# Reading a nanobody interface on an ArsR-type protein

A lone arginine stands among the acidic side chains at this site on an HTH arsR-type domain-containing protein from Halobacteriales. The site is mostly helical and includes a few hydrophobic and aromatic residues.

Target sequence: MVRDLADDAPELQDVLDALDDPACRRIIMELRDPMTARELADATDIPLSTLYRKLDMLSEASLVDERTEIREDGHHTSRYRITVESVNISLTDDREFDVSIDRPPETTDERLERLWTEVRKET

Starting nanobody: QVQLAESGGGLVQPGGSLRLSCSASGGFDDFFRSGWYRQAPGKQRELVASIRGFSYIRTNYADSVKGRFTISRDNVEKRVYLEMNNLKPEDTAVYYCNAKRLATHYWGQGTQVTVSS

This is the structural model for those sequences.
Amino acid sequence: MVRDLADDAPELQDVLDALDDPACRRIIMELRDPMTARELADATDIPLSTLYRKLDMLSEASLVDERTEIREDGHHTSRYRITVESVNISLTDDREFDVSIDRPPETTDERLERLWTEVRKET
Amino acid sequence: QVQLAESGGGLVQPGGSLRLSCSASGGFDDFFRSGWYRQAPGKQRELVASIRGFSYIRTNYADSVKGRFTISRDNVEKRVYLEMNNLKPEDTAVYYCNAKRLATHYWGQGTQVTVSS
């Protein structure tokens, strides 16, 4: 099991690096719905190789996540979605900066899909 | 398809040095985070060192290797290195290069490092 490269809460510097980057902010603003890398490149006019670097920054900051599908013919399809509604930066009693990220509320479509999935599991 | 290749492992006496190298298709300057892990027989794979960032580079080290090991990236050679100094028998393990693209981790096949008299 790989521990230190997974899934910890983002570090403040990772969040600051991503939000300071104009291309990262543009990607965030374009992600109203899940999009592929090619769709994002077209919408932002960012070259695909640069886009992947920005998506890495956003993912490390916990502002975007990826869903990857592997099809039977071996092709991979990935879609990226926003995982941030707000970013909170505070100064603790110990005079250290803390960062937290609030996720977007579940949409009606996501709620319905989850409920239908639960019904299918029970049948 | 991303492929990682390690080199530089071998047999060395205690107190000796080795430099591990890792290359990737597309080079490591395209990955926000990469690092070195190791796995000794009968133990879980553990992080040894990591390097992350594009503009503001940050490194992390396992406590057991702090001050003895150094991770670096070379943008000209497009490689990630692990310089290992003052090697000890407990450093004996298979060392793996790792790079992360979004949620996907890529691993090399590993290179054996053996520290023995």

All structures and binding outcomes here are a model's predictions, not measurements. Numbering is sequential along each chain rather than following an antibody scheme. Each mutant is built from and compared with the template, the best design so far. Replacements are always in the binder, and the residues they contact belong to the target.

## The binder's loops and the charged helices

Q: Binder Phe31 grazes target Asp56, while Phe32 rests against target Asp14, Asp56, Met57 and Glu60. What do F31R and F32D do?

A: Predicted binding is greatly reduced, and no reliable complex emerges. Asp32 would trade a broad ring for a negative charge among carboxylates, a likely problem, though Arg31 may contribute.

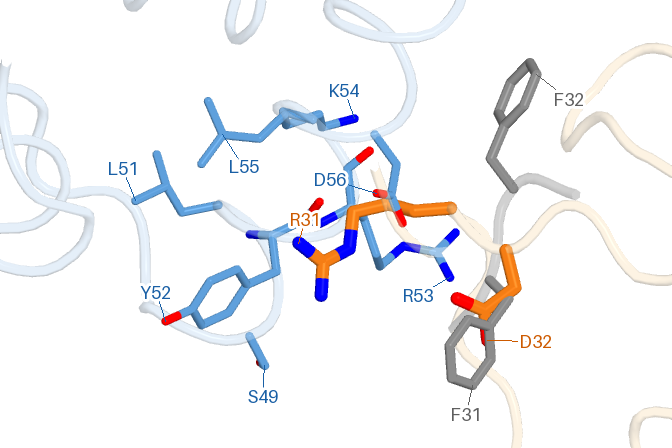
F32D and F31R laid onto the template's pose near target Tyr52, Arg53 and Asp56, with old side chains gray, new ones orange and target residues blue. The close-ups each come from a single predicted structure, whose polar contacts are dashed; a bond that most other predictions lack is treated as absent in the text.

Q: In CDR3, Lys100 forms a salt bridge with target Glu60, and Arg101 with Asp56. How do K100R and R101K fare?

A: The modelled interaction gets much weaker, with no dependable pose. Both charges are preserved, so each side chain's reach and hydrogen-bonding geometry may matter too.

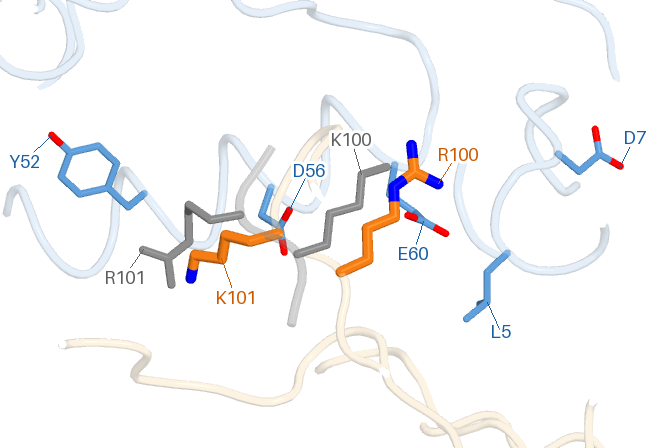
K100R and R101K with target Tyr52, Asp56 and Glu60.

Q: Asp30 pairs with target Arg53, and binder Tyr56 brushes Gln13 and Asp17. Leu102 lies against target Leu55 and Tyr80, its backbone bonded to Asp56. What follows from D30E, Y56K and L102K?

A: Computed binding goes down steeply, leaving the pose uncertain. Lysine's charge may suit the greasy patch around target Leu55 poorly, but the three effects cannot be separated.

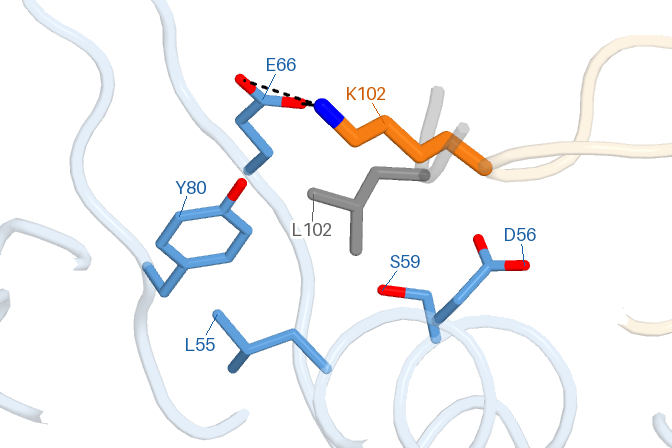
L102K with target Leu55, Glu66 and Tyr80.

Q: Arg58 touches target Gln13 and forms salt bridges with Asp14 and Asp17. What if R58Y accompanies L102Q, at the Leu55 and Tyr80 contact?

A: The pair is predicted to diminish binding sharply, and the model finds no convincing placement. Tyrosine cannot offset the aspartates' charge and glutamine is more polar than leucine, so either could be responsible.

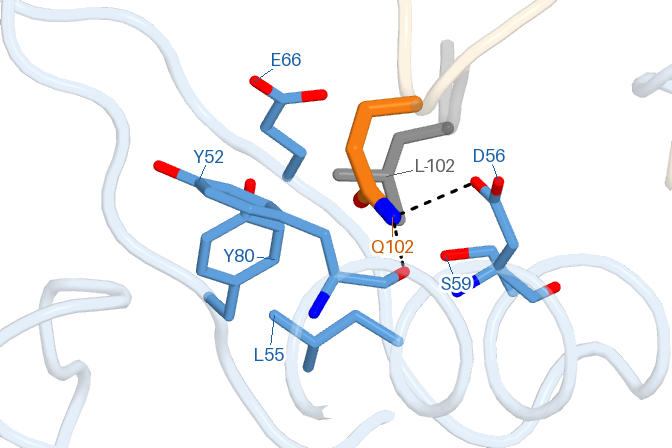
L102Q with target Leu55, Asp56 and Tyr80.

Q: Arg33 bonds to target Leu5's backbone and pairs with Glu60, Phe54 leans on Arg53 and Met57, and Asn98 has no lasting contact. What comes of R33V, F54N and N98I?

A: Predicted affinity is far lower, and the docking is unresolved. Removing both a salt bridge and an aromatic surface plausibly costs too much.

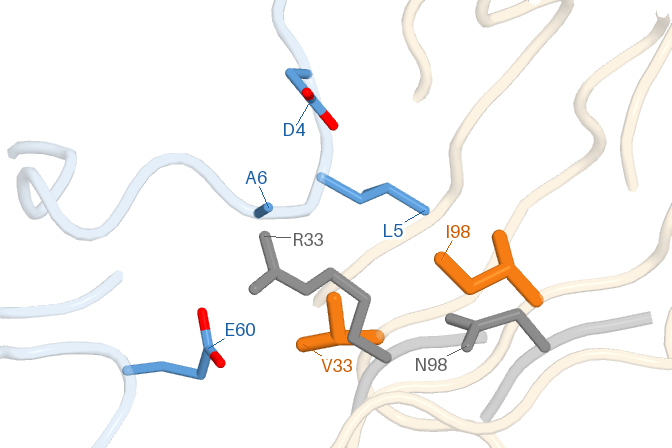
R33V and N98I with target Asp4, Leu5 and Glu60.

Q: Phe32 covers target Asp14, Asp56, Met57 and Glu60, binder Arg52 pairs with Asp14 and Glu60, and Phe54 meets Arg53 and Met57. How about F32Y, R52V and F54Y?

A: Predicted binding is greatly improved, and this mutant becomes the template. Tyr32 hydrogen-bonds to target Asp14 and Asp17, Tyr54 keeps the old ring's partners, and Val52 only skims Asp14. The binder loses Asp30's salt bridge and its framework contacts with target Val2. Tyr32's hydroxyl is an attractive explanation, since it satisfies carboxylates without sacrificing the ring, but no replacement is isolated.

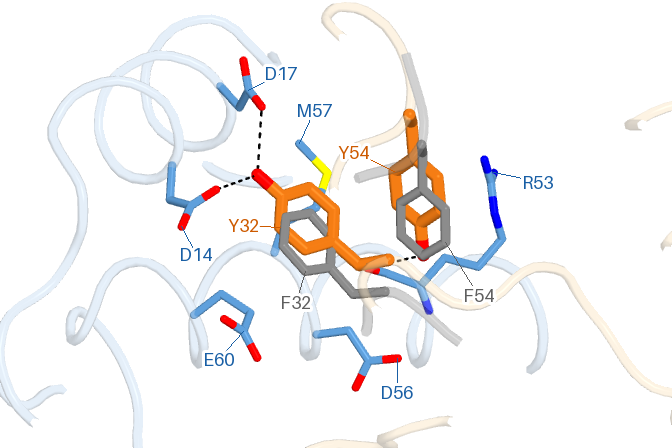
F32Y and F54Y with target Asp14, Asp17, Arg53 and Met57.

## The patch around target Leu55 and Tyr80

Q: Phe31 grazes target Asp56. Leu102 now contacts Leu55, Glu66 and Tyr80 and keeps its backbone bond to Asp56. What do F31Y and L102N bring?

A: Computed binding goes down. Tyr31 has no persistent partner. Asn102 retains the backbone bond and hydrogen-bonds to target Tyr80, but that apparently fails to repay the lost hydrophobic packing.

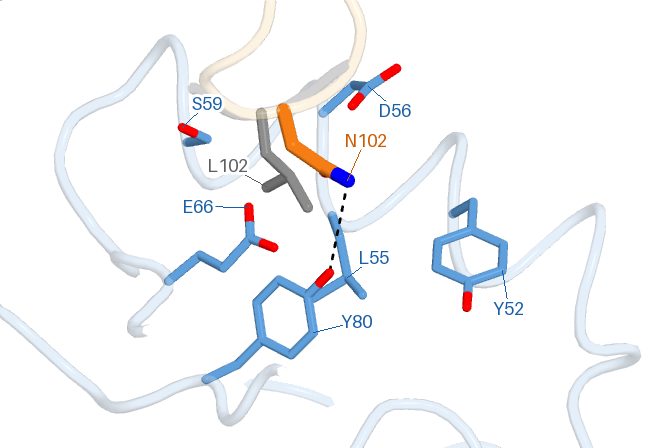
L102N with target Leu55, Asp56 and Tyr80.

Q: Starting from those same Phe31 and Leu102 contacts, what happens with F31Y and L102I?

A: The modelled interaction gets stronger, and both replacements enter the template. Ile102 keeps leucine's contacts and adds packing against target Tyr52 and Asp56. Tyr31 only brushes Asp56, and Asp30 regains its salt bridge. Because the previous mutant also carried F31Y, isoleucine clearly outperforms asparagine, probably by filling this patch with a nonpolar branch.

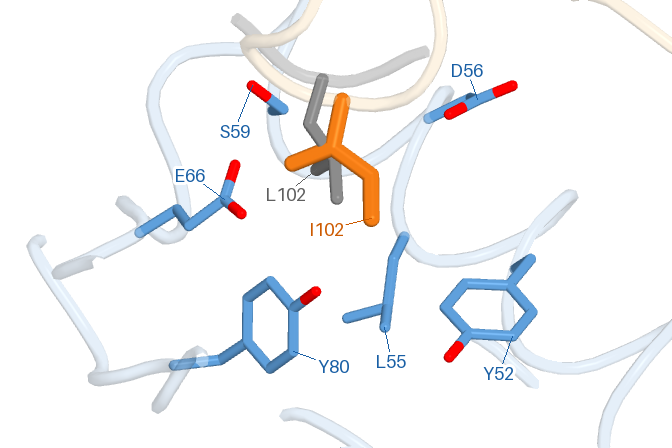
L102I with target Tyr52, Leu55, Glu66 and Tyr80.

Q: Asp29 makes a backbone hydrogen bond with target Arg53, and Ile102 spans Tyr52, Leu55, Asp56, Glu66 and Tyr80. Where do D29F and I102L lead?

A: Predicted affinity is lower. Phe29 makes no steady contact, Leu102 gives up packing on target Tyr52 and Asp56, and Tyr54 loses a hydrogen bond to Arg53's backbone that it has in the template. Either replacement could explain the decline.

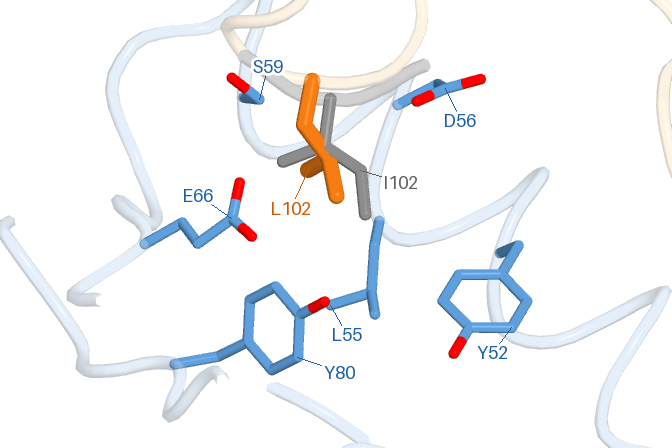
I102L with target Tyr52, Leu55 and Tyr80.

Q: Arg33 pairs with target Glu60, Tyr54 engages Arg53 and Met57, and Ile102 occupies the Leu55 patch. What about R33S, Y54E and I102P?

A: Predicted binding is heavily reduced, with no trustworthy pose. A charge and a ring disappear, and proline lacks the backbone NH that may bond to target Asp56. Any of these could matter.

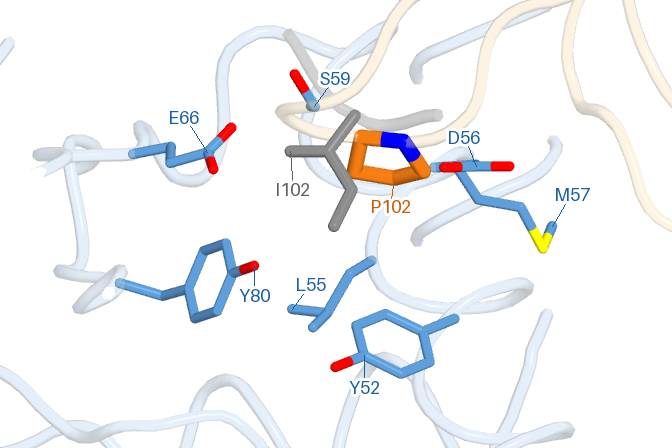
I102P laid onto the template's pose near target Leu55, Asp56 and Tyr80.

## In and around CDR1 and CDR2

Q: Neither Phe28 nor Ser50 makes steady contact with the target. What is the effect of F28I and S50A?

A: They are predicted to boost binding and are carried forward. Neither new residue touches the target steadily, and Arg101 loses some packing on target Asp56. The contacts do not explain the gain.

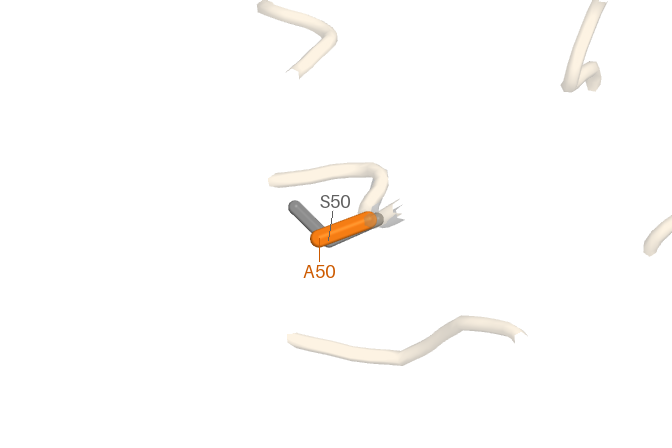
S50A, with no target residue close enough to be drawn.

Q: Tyr54 lies against target Arg53 and Met57 and bonds to Arg53's backbone, while binder Tyr56 rests on Gln13. How do Y54R and Y56L compare?

A: The modelled interaction gets far weaker. Leu56 still reaches target Gln13, but Arg54 loses Met57 and the hydrogen bond and sets its positive charge beside Arg53. Repulsion probably compounds the loss of the ring.

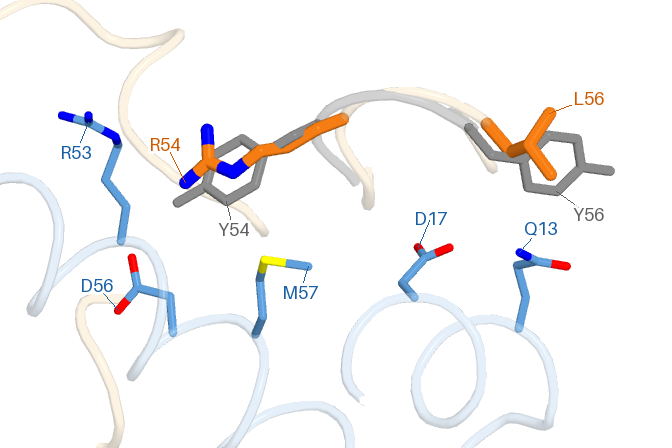
Y54R and Y56L with target Gln13, Arg53 and Met57.

Q: Asp30 holds target Arg53 through packing, a backbone bond and a salt bridge, while Tyr31 skims Asp56. What do D30Q and Y31F change?

A: Predicted binding is essentially unchanged, so the template stays. Gln30 only grazes target Arg53 and Asp56, and Phe31 still skims Asp56. The salt bridge appears dispensable, perhaps because exposure to water weakens it.

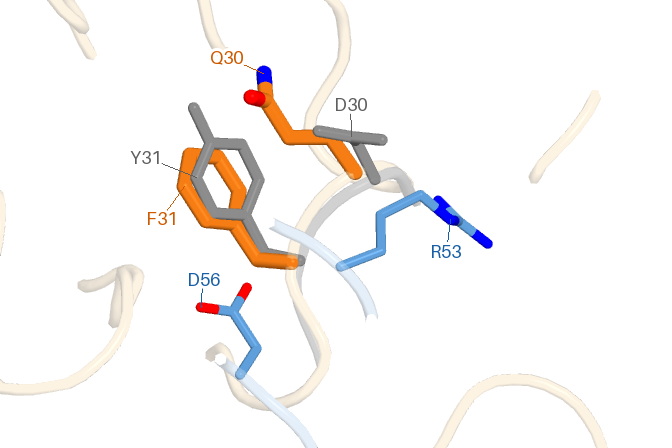
D30Q and Y31F with target Arg53 and Asp56.

Q: With Tyr54 on target Arg53 and Met57 and binder Tyr56 on Gln13, what results from Y54Q and Y56N?

A: Computed binding goes down a long way. Asn56 keeps target Gln13 and adds a hydrogen bond to Asp17, but Gln54 has no stable partner. A neutral residue avoids repulsion, so the missing ring looks like the common problem.

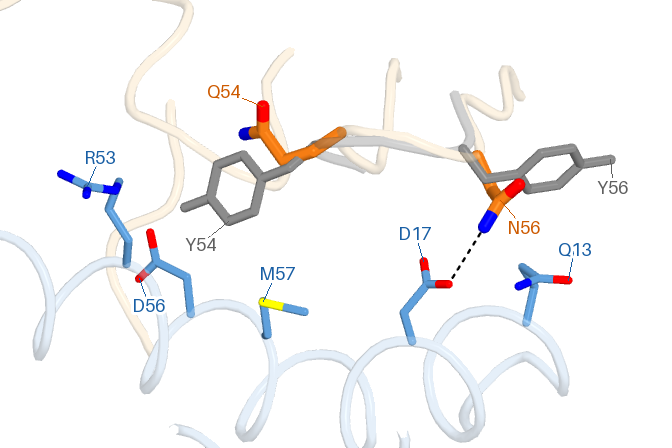
Y56N and Y54Q with target Gln13, Asp17, Arg53 and Met57.

Q: Those tyrosines have the same partners, and Ile102 now touches target Tyr52, Leu55, Ser59, Glu66 and Tyr80. What do Y54D, Y56M and I102L yield?

A: Predicted affinity is much lower. Asp54 forms a salt bridge with target Arg53 but abandons Met57, Met56 keeps Gln13, and Leu102 packs only against Leu55 and Tyr80. Complementary charge seems unable to make up for the packing lost at positions 54 and 102.

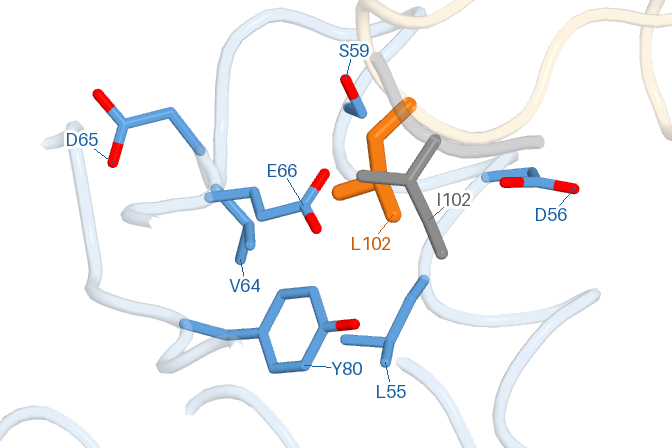
I102L with target Leu55, Ser59, Glu66 and Tyr80.

## The surface between target Asp14 and Met57

Q: Tyr32 hydrogen-bonds to target Asp14 and Asp17 and packs against Asp14, Asp56, Met57 and Glu60. Asp29's backbone bonds to Arg53, and His105 has no regular contact. What do D29P, Y32F and H105Q do?

A: Predicted binding is sharply reduced, and no credible pose remains. Phe32 lacks the hydroxyl, yet the starting design docked with it, so proline's constraint on CDR1 or the other changes may share responsibility.

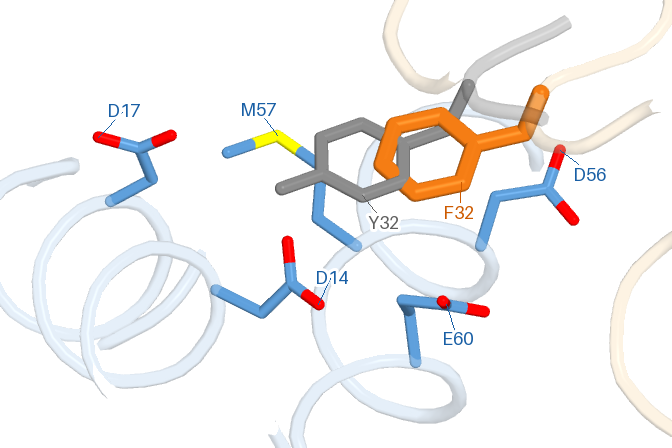
Y32F with target Asp14, Asp17 and Met57.

Q: Tyr32 links target Asp14 and Asp17 with the Met57 helix, and binder Tyr56 touches Gln13. How do Y32M and Y56W perform?

A: They are predicted to diminish binding greatly. Met32 still meets target Asp56, Met57 and Glu60 but loses the hydrogen bonds. Trp56 keeps Gln13, while binder Arg58 shifts from Gln13 and Asp17 toward Glu11 and Glu60. The missing hydroxyl or the bulkier tryptophan may unsettle this network.

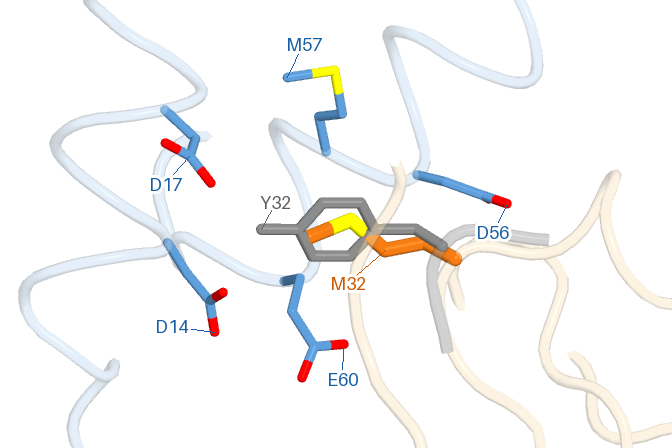
Y32M with target Asp14, Asp17, Met57 and Glu60.

Q: Tyr32 bonds to target Asp14 and Asp17, Tyr54 covers Arg53 and Met57, and Arg101 lies against target Tyr52 while pairing with Asp56. What follows from Y32T, Y54R and R101M?

A: The modelled interaction gets much weaker, without a reliable pose. Threonine is probably too short to stand in for tyrosine, and the mutant also sheds the other ring and a salt-bridging charge.

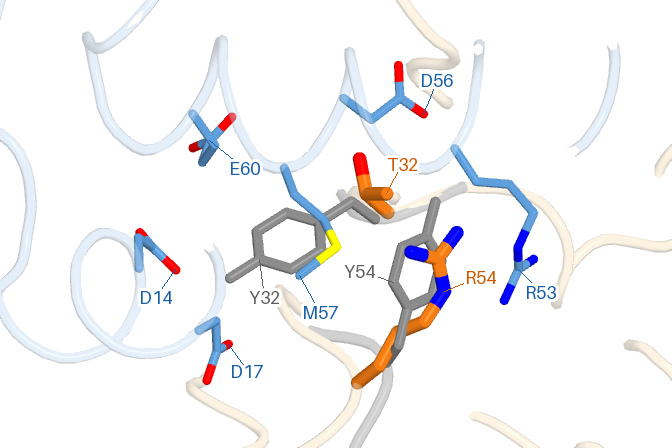
Y32T and Y54R laid onto the template's pose near target Asp14, Asp17, Arg53 and Met57.

## What this target wants

The best design carries F28I, F31Y, F32Y, S50A, R52V, F54Y and L102I. Its interface is modelled with confidence, and its predicted binding is far stronger than the starting nanobody's.

Final nanobody: QVQLAESGGGLVQPGGSLRLSCSASGGIDDYYRSGWYRQAPGKQRELVAAIVGYSYIRTNYADSVKGRFTISRDNVEKRVYLEMNNLKPEDTAVYYCNAKRIATHYWGQGTQVTVSS

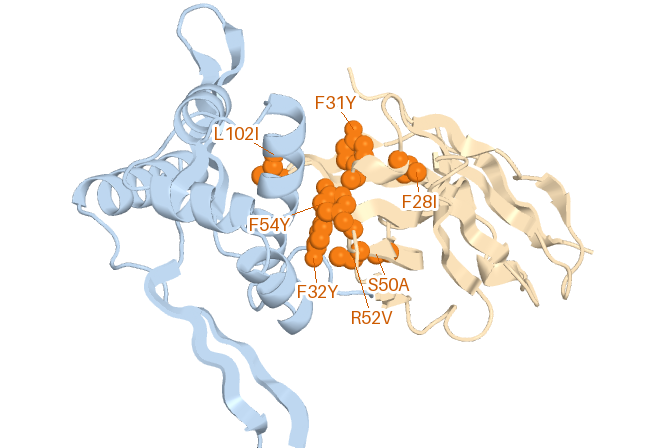
The whole final complex, with the target pale blue, the binder pale orange and side chains that differ from the start as orange spheres.

The predictions favor tyrosine at binder position 32, bonding to target Asp14 and Asp17, and an aromatic ring at 54, against Arg53 and Met57. At 102 they favor a branched hydrophobic side chain, preferably isoleucine, on the Leu55 and Tyr80 patch. They also support keeping Arg33, Arg58, Lys100 and Arg101 opposite the target's carboxylates. The charge at binder position 30 seems optional.

The modelled results argue against polar or charged residues at 102, losing the ring at 32 or 54, and assuming that lysine and arginine are interchangeable. Most of these lessons come from combined replacements and remain inferences, but new polar contacts repeatedly fail to make up for lost packing.